Substitutions in a minibinder designed against human BTBD19

The target was human BTB/POZ domain-containing protein 19 (BTBD19). Its site comprised an exposed strand, the neighboring helices and several loops, and the starting design was a minibinder of 81 residues.

Target sequence: MEPLGLVVHGKAEPFSAALRSLVNNPRYSDVCFVVGQERQEVFAHRCLLACRCNFFQRLLGTEPGPGVPSPVVLSTVPTEAFLAVLEFLYTNSVKLYRHSVLEVLTAAVEYGLEELRELCLQFVVKVLDVDLVCEALQVAVTFGLGQLQERCVAFIEAHSQEALRTRGFLELSAAALLPLLRSDKLCVDEAELVRAARSWARVGAAVLERPVAEVAAPVVKELRLALLAPAELSALEEQNRQEPLIPVEQIVEAWKCHALRRGDEARGAPCRRRRGTLPREHHRFLDLSFK

Starting binder sequence: SKIVFIRIYAWRHSPERIIRYAWEEAREYAEEGYEVWIFIYGGTEEELRRILEALKELLEKLGFKVRIEIKDGTIWIEAKE

Folding the sequences together gives this model.
């Protein structure tokens, strides 16, 4: 008969607390990270990093150099986010905070930490608010996080006017802005959306050192100009002369929809009213079939 | 060996600033014996190709071996001793 054996377990909390005491502790450390813009030193232990993370296994190589710990510079990750990653790697647990979770999520994606990524995603969804949602959307688009992207878009659709006024909105990439402008569910009048797009393009123009029209080119076709009142469209033309945003052809097509009452030509996406908005008098021709 | 990890978000900087920053950082760290890992996120495929072509040309003039991977919008540049 083979001898019987039983797996027994010690208490998890004291074990975890012992490992947590090694986070950023020079004692027994054999690698030093220089983290963030302030170049803060963070001490770590290669054995824990390499066994828990294939990215660090590859990054740190097979052996430490002789003498002092080898420096590893992480120029853009915030120290708080990096320490959270280390705590997770050492203890299999970490406290997440709203102010840092998007950076922890970014690091989890970069380091291939699938479980930490999923935990961060769950936390982001729980703490989403108007001031966080656009930054979360940008992270989702940047790293292809489809579920987070859908949740962020849905949140913005429910809080459209507030969300469009945030700094996070102005800092979106064109790729992150496109899903919003394509949405039929935005609760924003199209005139307000055009103004928001111009504000967005101005910030992008300053950041990218390019003309407003070039920054806006990838997204302006999603603006539904036929929904503008004639006075609003005329004001847009005046603004466009002084600061070009929208190609003249697109403005001309909007005027054609008004002048010719060509609902069938305008039945594509550019003339559909956003579902969260109230109908206006000048929308009446958009509902008619021309026979 | 020494390693530097640099992350750049393409929608936050002009391509010209990205190229200059990445080149200057890669040169300085490689001259100090660092292996340089640069990750560039975002940007269109055309923008990334333009950045990669410029960085490859500049780094090859300095004798660095350049490895370029585009599949995930991630750029890997390995400095050669």
């Amino acid at each position: 008969m083979e001898p019987l054996g039983l797996v027994v377990h010690g208490k998890a909390e004291p074990f975890s607390a012992a490992l947590r005491s090694l986070v950023n502790n020079p004692r027994y450390s054999d690698v030093c990270f220089v983290v963030g813009q302030e170049r803060q030193e963070v001490f770590a232990h290669r054995c824990l990093l390499a066994c828990r993370c294939n990215f660090f296994q590859r990054l740190l190589g097979t052996e430490p150099g002789p003498g002092v710990p080898s420096p590893v510079v992480l120029s853009t990750v915030p120290t708080e986010a990096f320490l959270a990653v280390l705590e997770f790697l050492y203890t299999n647990s970490v406290k997440l905070y709203r102010h840092s979770v998007l950076e922890v999520l970014t690091a989890a994606v970069e380091y291939g930490l699938e479980e930490l990524r999923e935990l961060c995603l769950q936390f982001v969804v729980k703490v989403l608010d108007v001031d966080l949602v656009c930054e979360a959307l940008q992270v989702a688009v940047t790293f292809g996080l489809g579920q987070l992207q859908e949740r962020c878009v849905a949140f913005i659709e429910a809080h459209s006017q507030e969300a469009l006024r945030t700094r996070g909105f102005l800092e979106l990439s064109a790729a992150a802005l496109l899903p919003l402008l394509r949405s039929d569910k935005l609760c924003v009048d199209e005139a307000e959306l055009v103004r928001a797009a111009r504000s967005w393009a101005r910030v992008g123009a300053a950041v990218l050192e390019r003309p407003v029209a070039e920054v806006a080119a990838p997204v302006v076709k999603e603006l539904r100009l036929a929904l503008l009142a004639p006075a609003e469209l005329s004001a847009l033309e005046e603004q466009n002369r002084q600061e070009p945003l929208i190609p003249v052809e697109q403005i001309v097509e909007a005027w054609k929809c008004h002048a010719l009452r060509r609902g069938d030509e305008a039945r594509g996406a550019p003339c559909r009213r956003r579902r969260g908005t109230l109908p206006r008098e000048h929308h009446r021709f958009l509902d008619l079939s021309f026979k | 060996s020494k390693i530097v990890f640099i992350r750049i978000y393409a929608w936050r900087h002009s391509p010209e600033r990205i190229i200059r920053y990445a080149w200057e950082e890669a040169r300085e760290y490689a001259e100090e014996g660092y292996e340089v890992w640069i990750f560039i996120y975002g940007g269109t495929e055309e923008e990334l190709r333009r950045i990669l072509e410029a960085l490859k040309e500049l780094l090859e003039k300095l004798g660095f071996k350049v490895r370029i991977e585009i599949k995930d919008g991630t750029i890997w540049i390995e400095a050669k001793e």

All structures and all effects on binding were computed by a predictive model, and none was measured.

In the starting complex, the binder's first strand paired with the target's strand through backbone hydrogen bonds to target Val73 and Ser75. Binder Arg7 formed salt bridges with target Glu103 and Glu110, and binder Tyr41 hydrogen-bonded to the latter. Farther along the site, binder Trp11 lay against target Gln138, Thr142 and Ser173, and binder Arg17 paired with target Glu209. Each round modified the best design so far, termed the incumbent.

Round 1. F39W/K80R replaced binder Phe39 in the second strand and Lys80 in the fourth, neither of which had a stable target contact. Predicted binding was greatly improved, and the variant became the incumbent. Binder Trp39 rested against target Phe55 and Glu110, while binder Arg80 made no lasting contact. The larger indole probably spanned a gap that the phenyl ring had left, although the two substitutions were not tested separately.

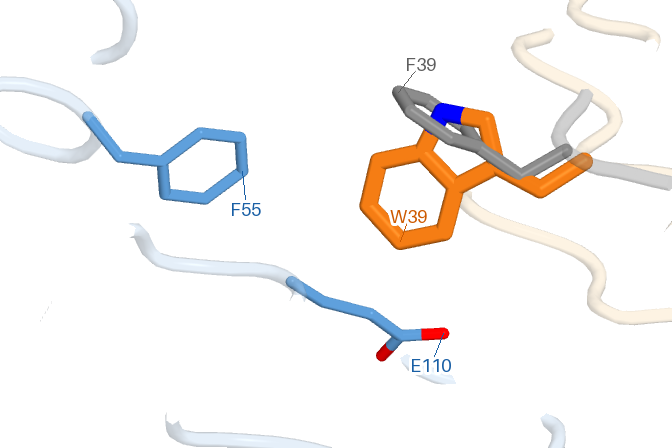
F39W beside target Phe55 and Glu110, with the old side chain in gray, the new one in orange and target residues in blue. Here and below, any dashes link polar atoms that lie close in one sampled model; a bond that most other predictions lack is treated as absent in the text.

Round 2. V4L/H13F/Y29M altered binder Val4, which touched target Val73; binder His13, which grazed target Val207 and Leu208; and binder Tyr29 in the first helix, which hydrogen-bonded to target Arg39 and also touched Val73. The combination was computed to be probably unfavorable and was dropped. Binder Leu4 and Phe13 kept their predecessors' contacts, but Met29 only brushed target Arg39. Loss of the tyrosine's hydroxyl and ring was a plausible cause.

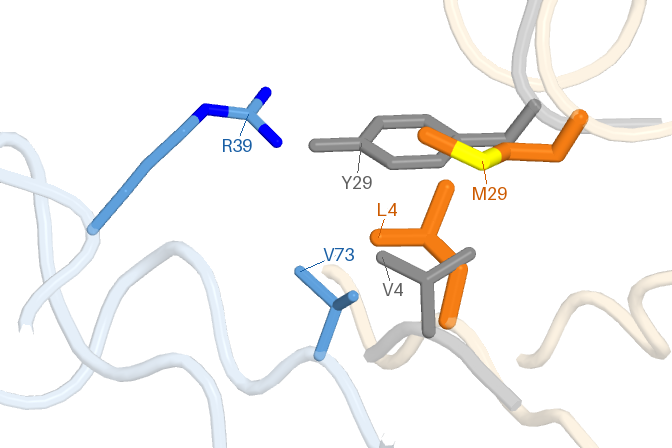
Y29M and V4L with target Arg39 and Val73.

Round 3. Y9W/L52F/L62A/F64L changed binder Tyr9, a first-strand residue in marginal contact with target Thr106, and three residues in or just after the second helix that had no stable target contact. The set was expected to help and was carried forward. Binder Trp9 lay against target Thr106 and Phe143, and binder Trp37 gained contacts with target Phe55 and Arg58. The broader ring at position 9 may have buried more nonpolar surface, though the other substitutions could have acted through the binder's fold.

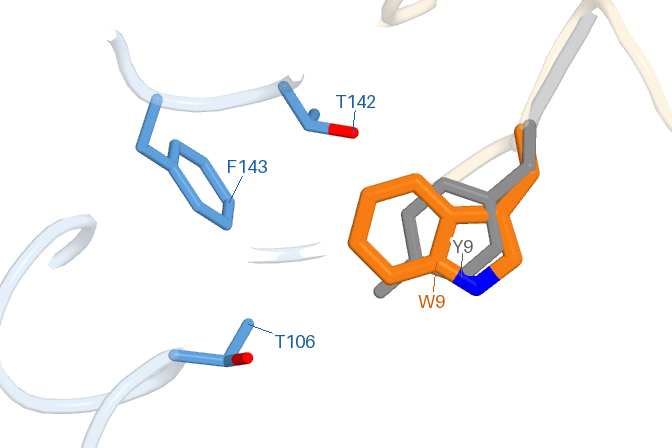
Y9W with target Thr106, Thr142 and Phe143.

Round 4. K2Y/W39F/E47Y replaced binder Lys2, which touched target Pro71; binder Trp39, which touched target Phe55 and Glu110; and binder Glu47, a second-helix residue with no regular target partner. Predicted binding was reduced, so the incumbent stood. Binder Tyr2 met target Pro64, Pro69 and Ser70, and binder Tyr47 met target Leu208 and hydrogen-bonded to Glu214. Binder Phe39, however, lost both tryptophan contacts, which may have outweighed these additions.

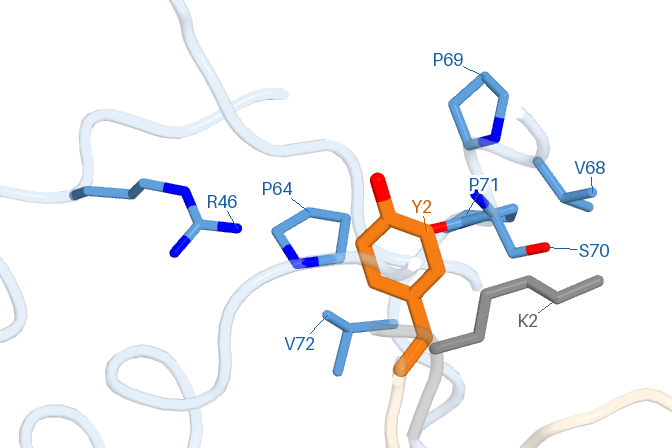
K2Y with nearby target residues, including Pro64, Pro69, Ser70 and Pro71.

Round 5. W39F/Y41R/T44S changed binder Trp39, its strand neighbor Tyr41 and the noncontacting loop residue Thr44. The tyrosine had hydrogen-bonded to target Glu110 and lain against Glu110, Thr142 and Phe143. The variant was computed to be strongly unfavorable and was discarded. Binder Arg41 formed a salt bridge with target Glu110 and still touched Phe143, but no longer Thr142. Binder Phe39 disengaged, and binder Arg7 lost its salt bridge with target Glu103. The new charge pair apparently could not offset these losses.

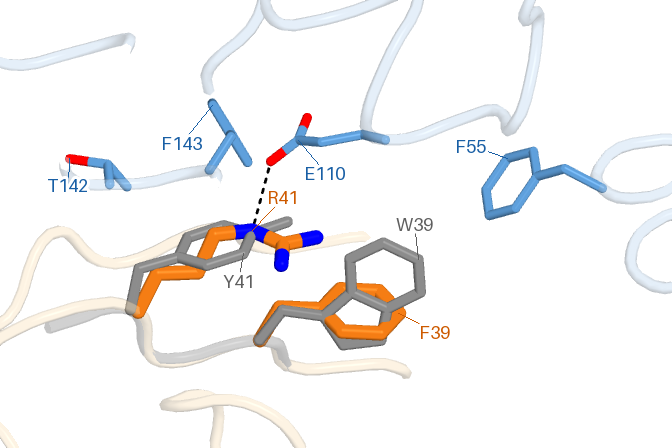
Y41R and W39F with target Phe55, Glu110, Thr142 and Phe143.

Round 6. W9F/W39F/E45L replaced binder Trp9, which covered target Thr106 and Phe143, together with binder Trp39 and the noncontacting Glu45 in the second helix. These substitutions were expected to hurt and were not kept. Binder Phe9 only skimmed the tryptophan's partners, and neither Phe39 nor Leu45 held a target contact. Like tyrosine before it, phenylalanine seemed too small to fill the space at position 9.

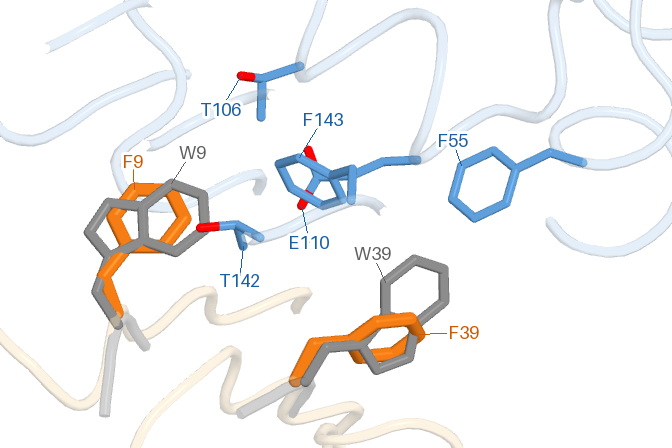
W9F and W39F with target Phe55, Thr106, Glu110, Thr142 and Phe143.

Round 7. A10L/W39F enlarged binder Ala10, a loop residue that grazed target Leu208, and removed the indole lying on target Phe55 and Glu110. Predicted binding was reduced, and the incumbent was retained. Neither new side chain made a stable target contact. The result was again consistent with a cost for Phe39, although a contribution from Leu10 could not be excluded.

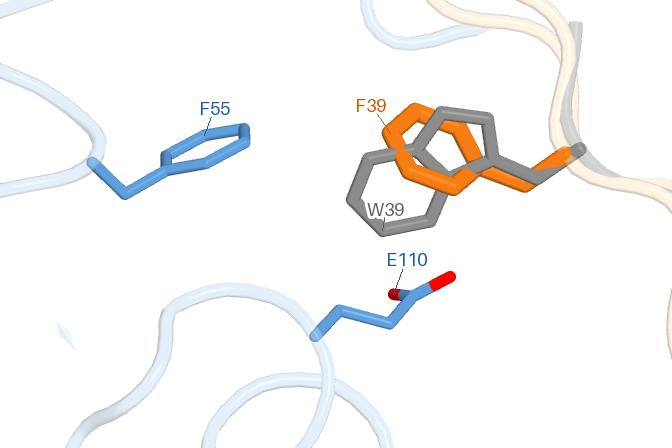
W39F with target Phe55 and Glu110.

Round 8. W39F/Y41F/T44D changed binder Trp39 and the noncontacting Thr44, and removed the hydroxyl through which binder Tyr41 bonded to target Glu110. The set was expected to hurt greatly and was rejected. Binder Phe39 did touch target Glu110 here, but not Phe55. Binder Phe41 stayed against target Glu110 and Phe143 while losing the hydrogen bond and the Thr142 contact. The large penalties here and in round 5 suggested that Tyr41 mattered, although both variants also changed binder positions 39 and 44.

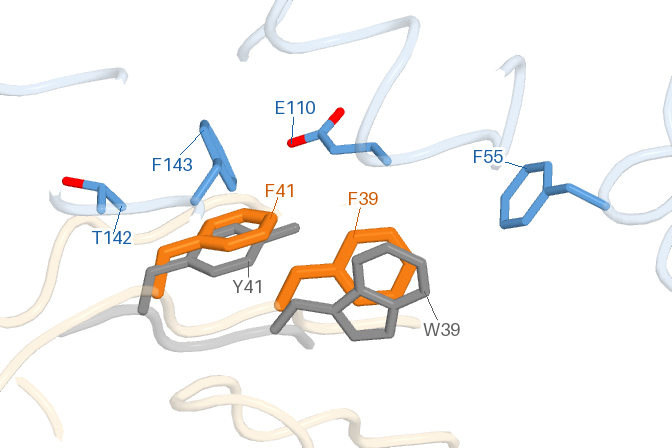
Y41F and W39F with target Phe55, Glu110, Thr142 and Phe143.

Round 9. S1D/I3F altered the binder's terminal Ser1, which brushed target Ser70, and its first-strand Ile3, which touched target Leu59 and made backbone hydrogen bonds with target Pro71 and Val73. The pair was computed to be favorable and joined the incumbent. Binder Phe3 kept those interactions and added target Val72, while binder Asp1 remained peripheral. Binder Phe5 shifted from target Glu110 to Phe55, Leu59 and Val72, as binder Trp37 lost target Phe55 and Arg58. A fuller hydrophobic cluster beside the paired strands was a possible explanation.

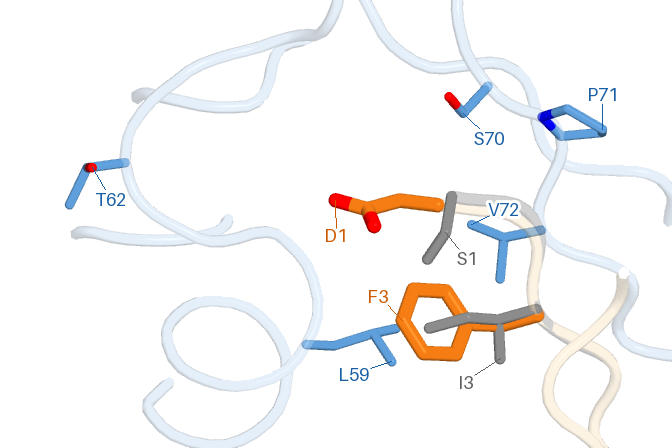
I3F and S1D with target Leu59, Ser70, Pro71 and Val72.

Round 10. Y21W/W39R replaced binder Tyr21, a first-helix residue without stable target contact, and binder Trp39, which rested on target Phe55 and Glu110. Predicted binding was essentially unchanged, and the incumbent stayed. Binder Trp21 gained no partner, whereas binder Arg39 hydrogen-bonded to the backbone of target Glu110 and binder Trp37 moved onto target Phe55. A long polar side chain, aided by this rearrangement, may thus have compensated for the indole.

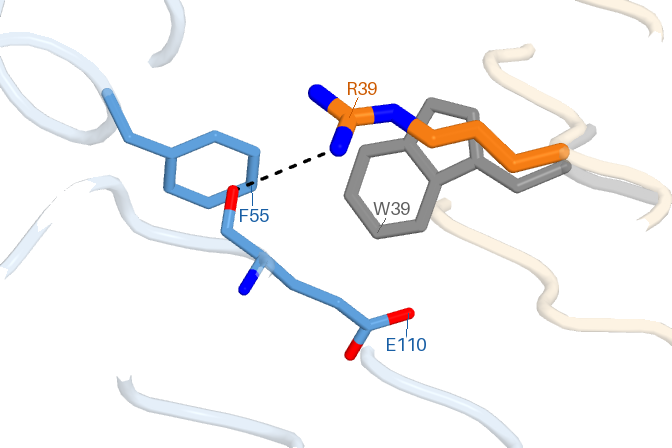
W39R with target Phe55 and Glu110.

Round 11. W39R/E46D combined the same replacement of binder Trp39 with a shortening of binder Glu46, a second-helix residue that had no lasting target contact. This pair was computed to be unfavorable and was set aside. Binder Arg39 again bonded to the backbone of target Glu110, and binder Asp46 found no partner. Comparison with round 10 cast suspicion on E46D, although the absence of Y21W was a second difference.

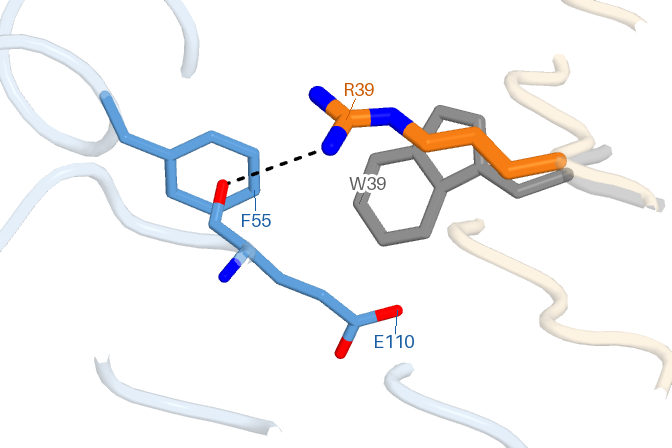
W39R, as modelled in this round, beside target Phe55 and Glu110.

Round 12. D1S/F3I/F5L reversed the round 9 substitutions and replaced binder Phe5, which lay among target Phe55, Leu59, Val72 and Leu74. The net effect was computed to be about neutral, and the variant was not adopted. Binder Leu5 preserved the backbone pairing, but of those four target residues it touched only Leu74. Binder Ile3 lost target Val72, while binder Trp37 gained target Leu59. The contacts did not readily explain this tolerance, which weakened the case that the cluster required phenylalanines.

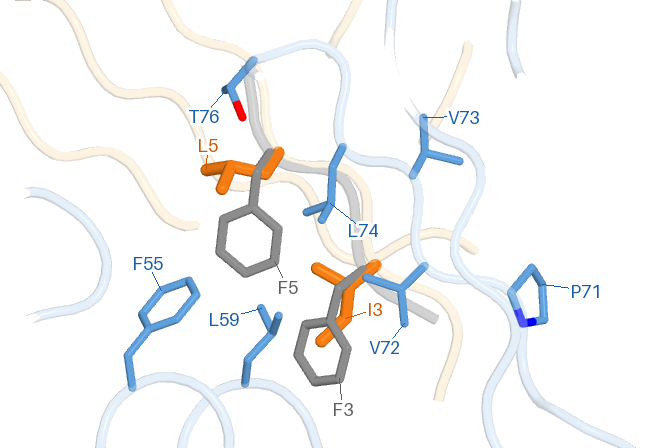
F5L and F3I with target residues including Phe55, Leu59, Val72 and Leu74.

Round 13. E46D alone removed one methylene from binder Glu46, which had no stable contact with the target. Predicted binding was reduced, and glutamate was kept. Binder Asp46 likewise made no contact, but binder Lys2 lost target Pro71 and binder Phe5 lost target Phe55 and Leu59. Aspartate suits helices less well than glutamate, so an indirect effect through the second helix was plausible. This substitution could also have accounted for round 11.

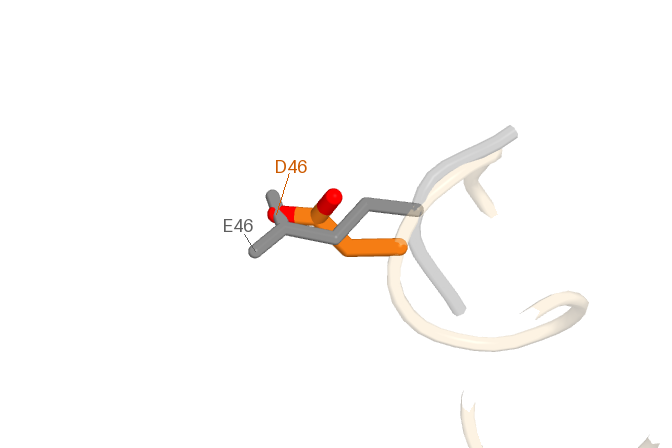
E46D, with no target residue near enough to be drawn.

Round 14. R12S replaced binder Arg12, a loop residue in slight contact with target Val207. The substitution was expected to hurt and was not retained. Binder Ser12 grazed the same residue. Elsewhere, binder Asp1 gained a salt bridge with target Arg46, while binder Phe5 lost target Phe55, Leu59 and Val72. Local contacts offered no explanation, though altered charge or loop shape may have contributed.

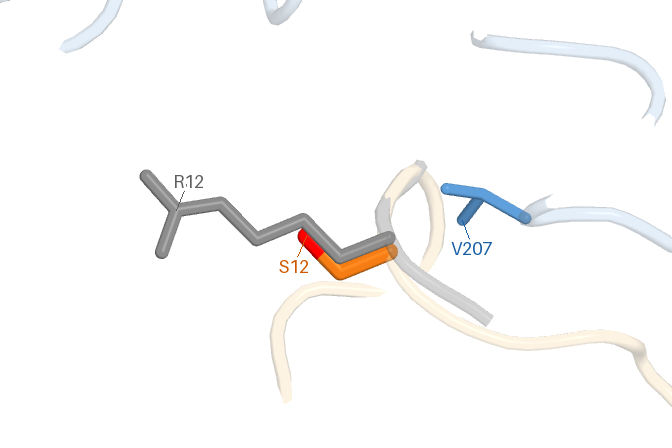
R12S with target Val207.

The best design was the round 9 variant, whose predicted binding was greatly improved over the start and whose interface was modelled with confidence. It carried S1D/I3F/Y9W/F39W/L52F/L62A/F64L/K80R.

Final binder sequence: DKFVFIRIWAWRHSPERIIRYAWEEAREYAEEGYEVWIWIYGGTEEELRRIFEALKELLEKAGLKVRIEIKDGTIWIEARE

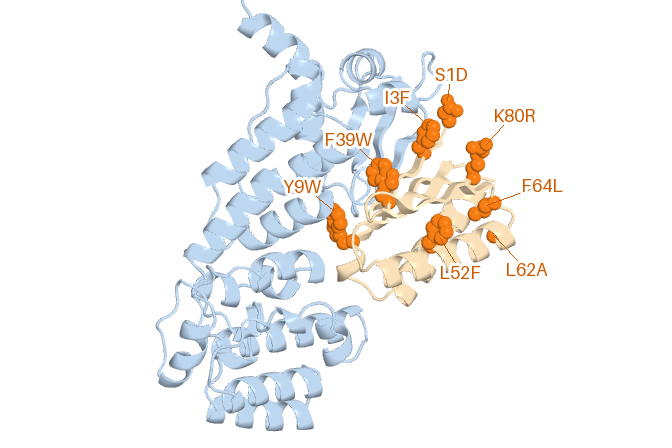
The final complex, with the target in pale blue, the binder in pale orange and the side chains that differ from the start as orange spheres.

Overall, the predictions favored a binder strand paired with target Pro71, Val73 and Ser75, bearing hydrophobic side chains at binder positions 3 and 5. Phenylalanines served there, but a variant with isoleucine and leucine did about as well. Against the target helices, they favored binder Trp9 on target Thr106 and Phe143, binder Tyr41 with its hydroxyl on target Glu110, and binder Trp39 on target Phe55 and Glu110, with arginine a possible alternative at position 39. These preferences were inferred from combined substitutions. Binder Arg7 and Arg17, which faced target glutamates, and binder Trp11 also supported the modelled interface but were never varied.

The predictions disfavored variants with phenylalanine at binder position 9 or 39, with arginine or phenylalanine at 41, and probably the variant lacking Tyr29. They also favored keeping binder Glu46 and Arg12, since E46D and R12S each reduced predicted binding alone despite little or no direct contact with the target.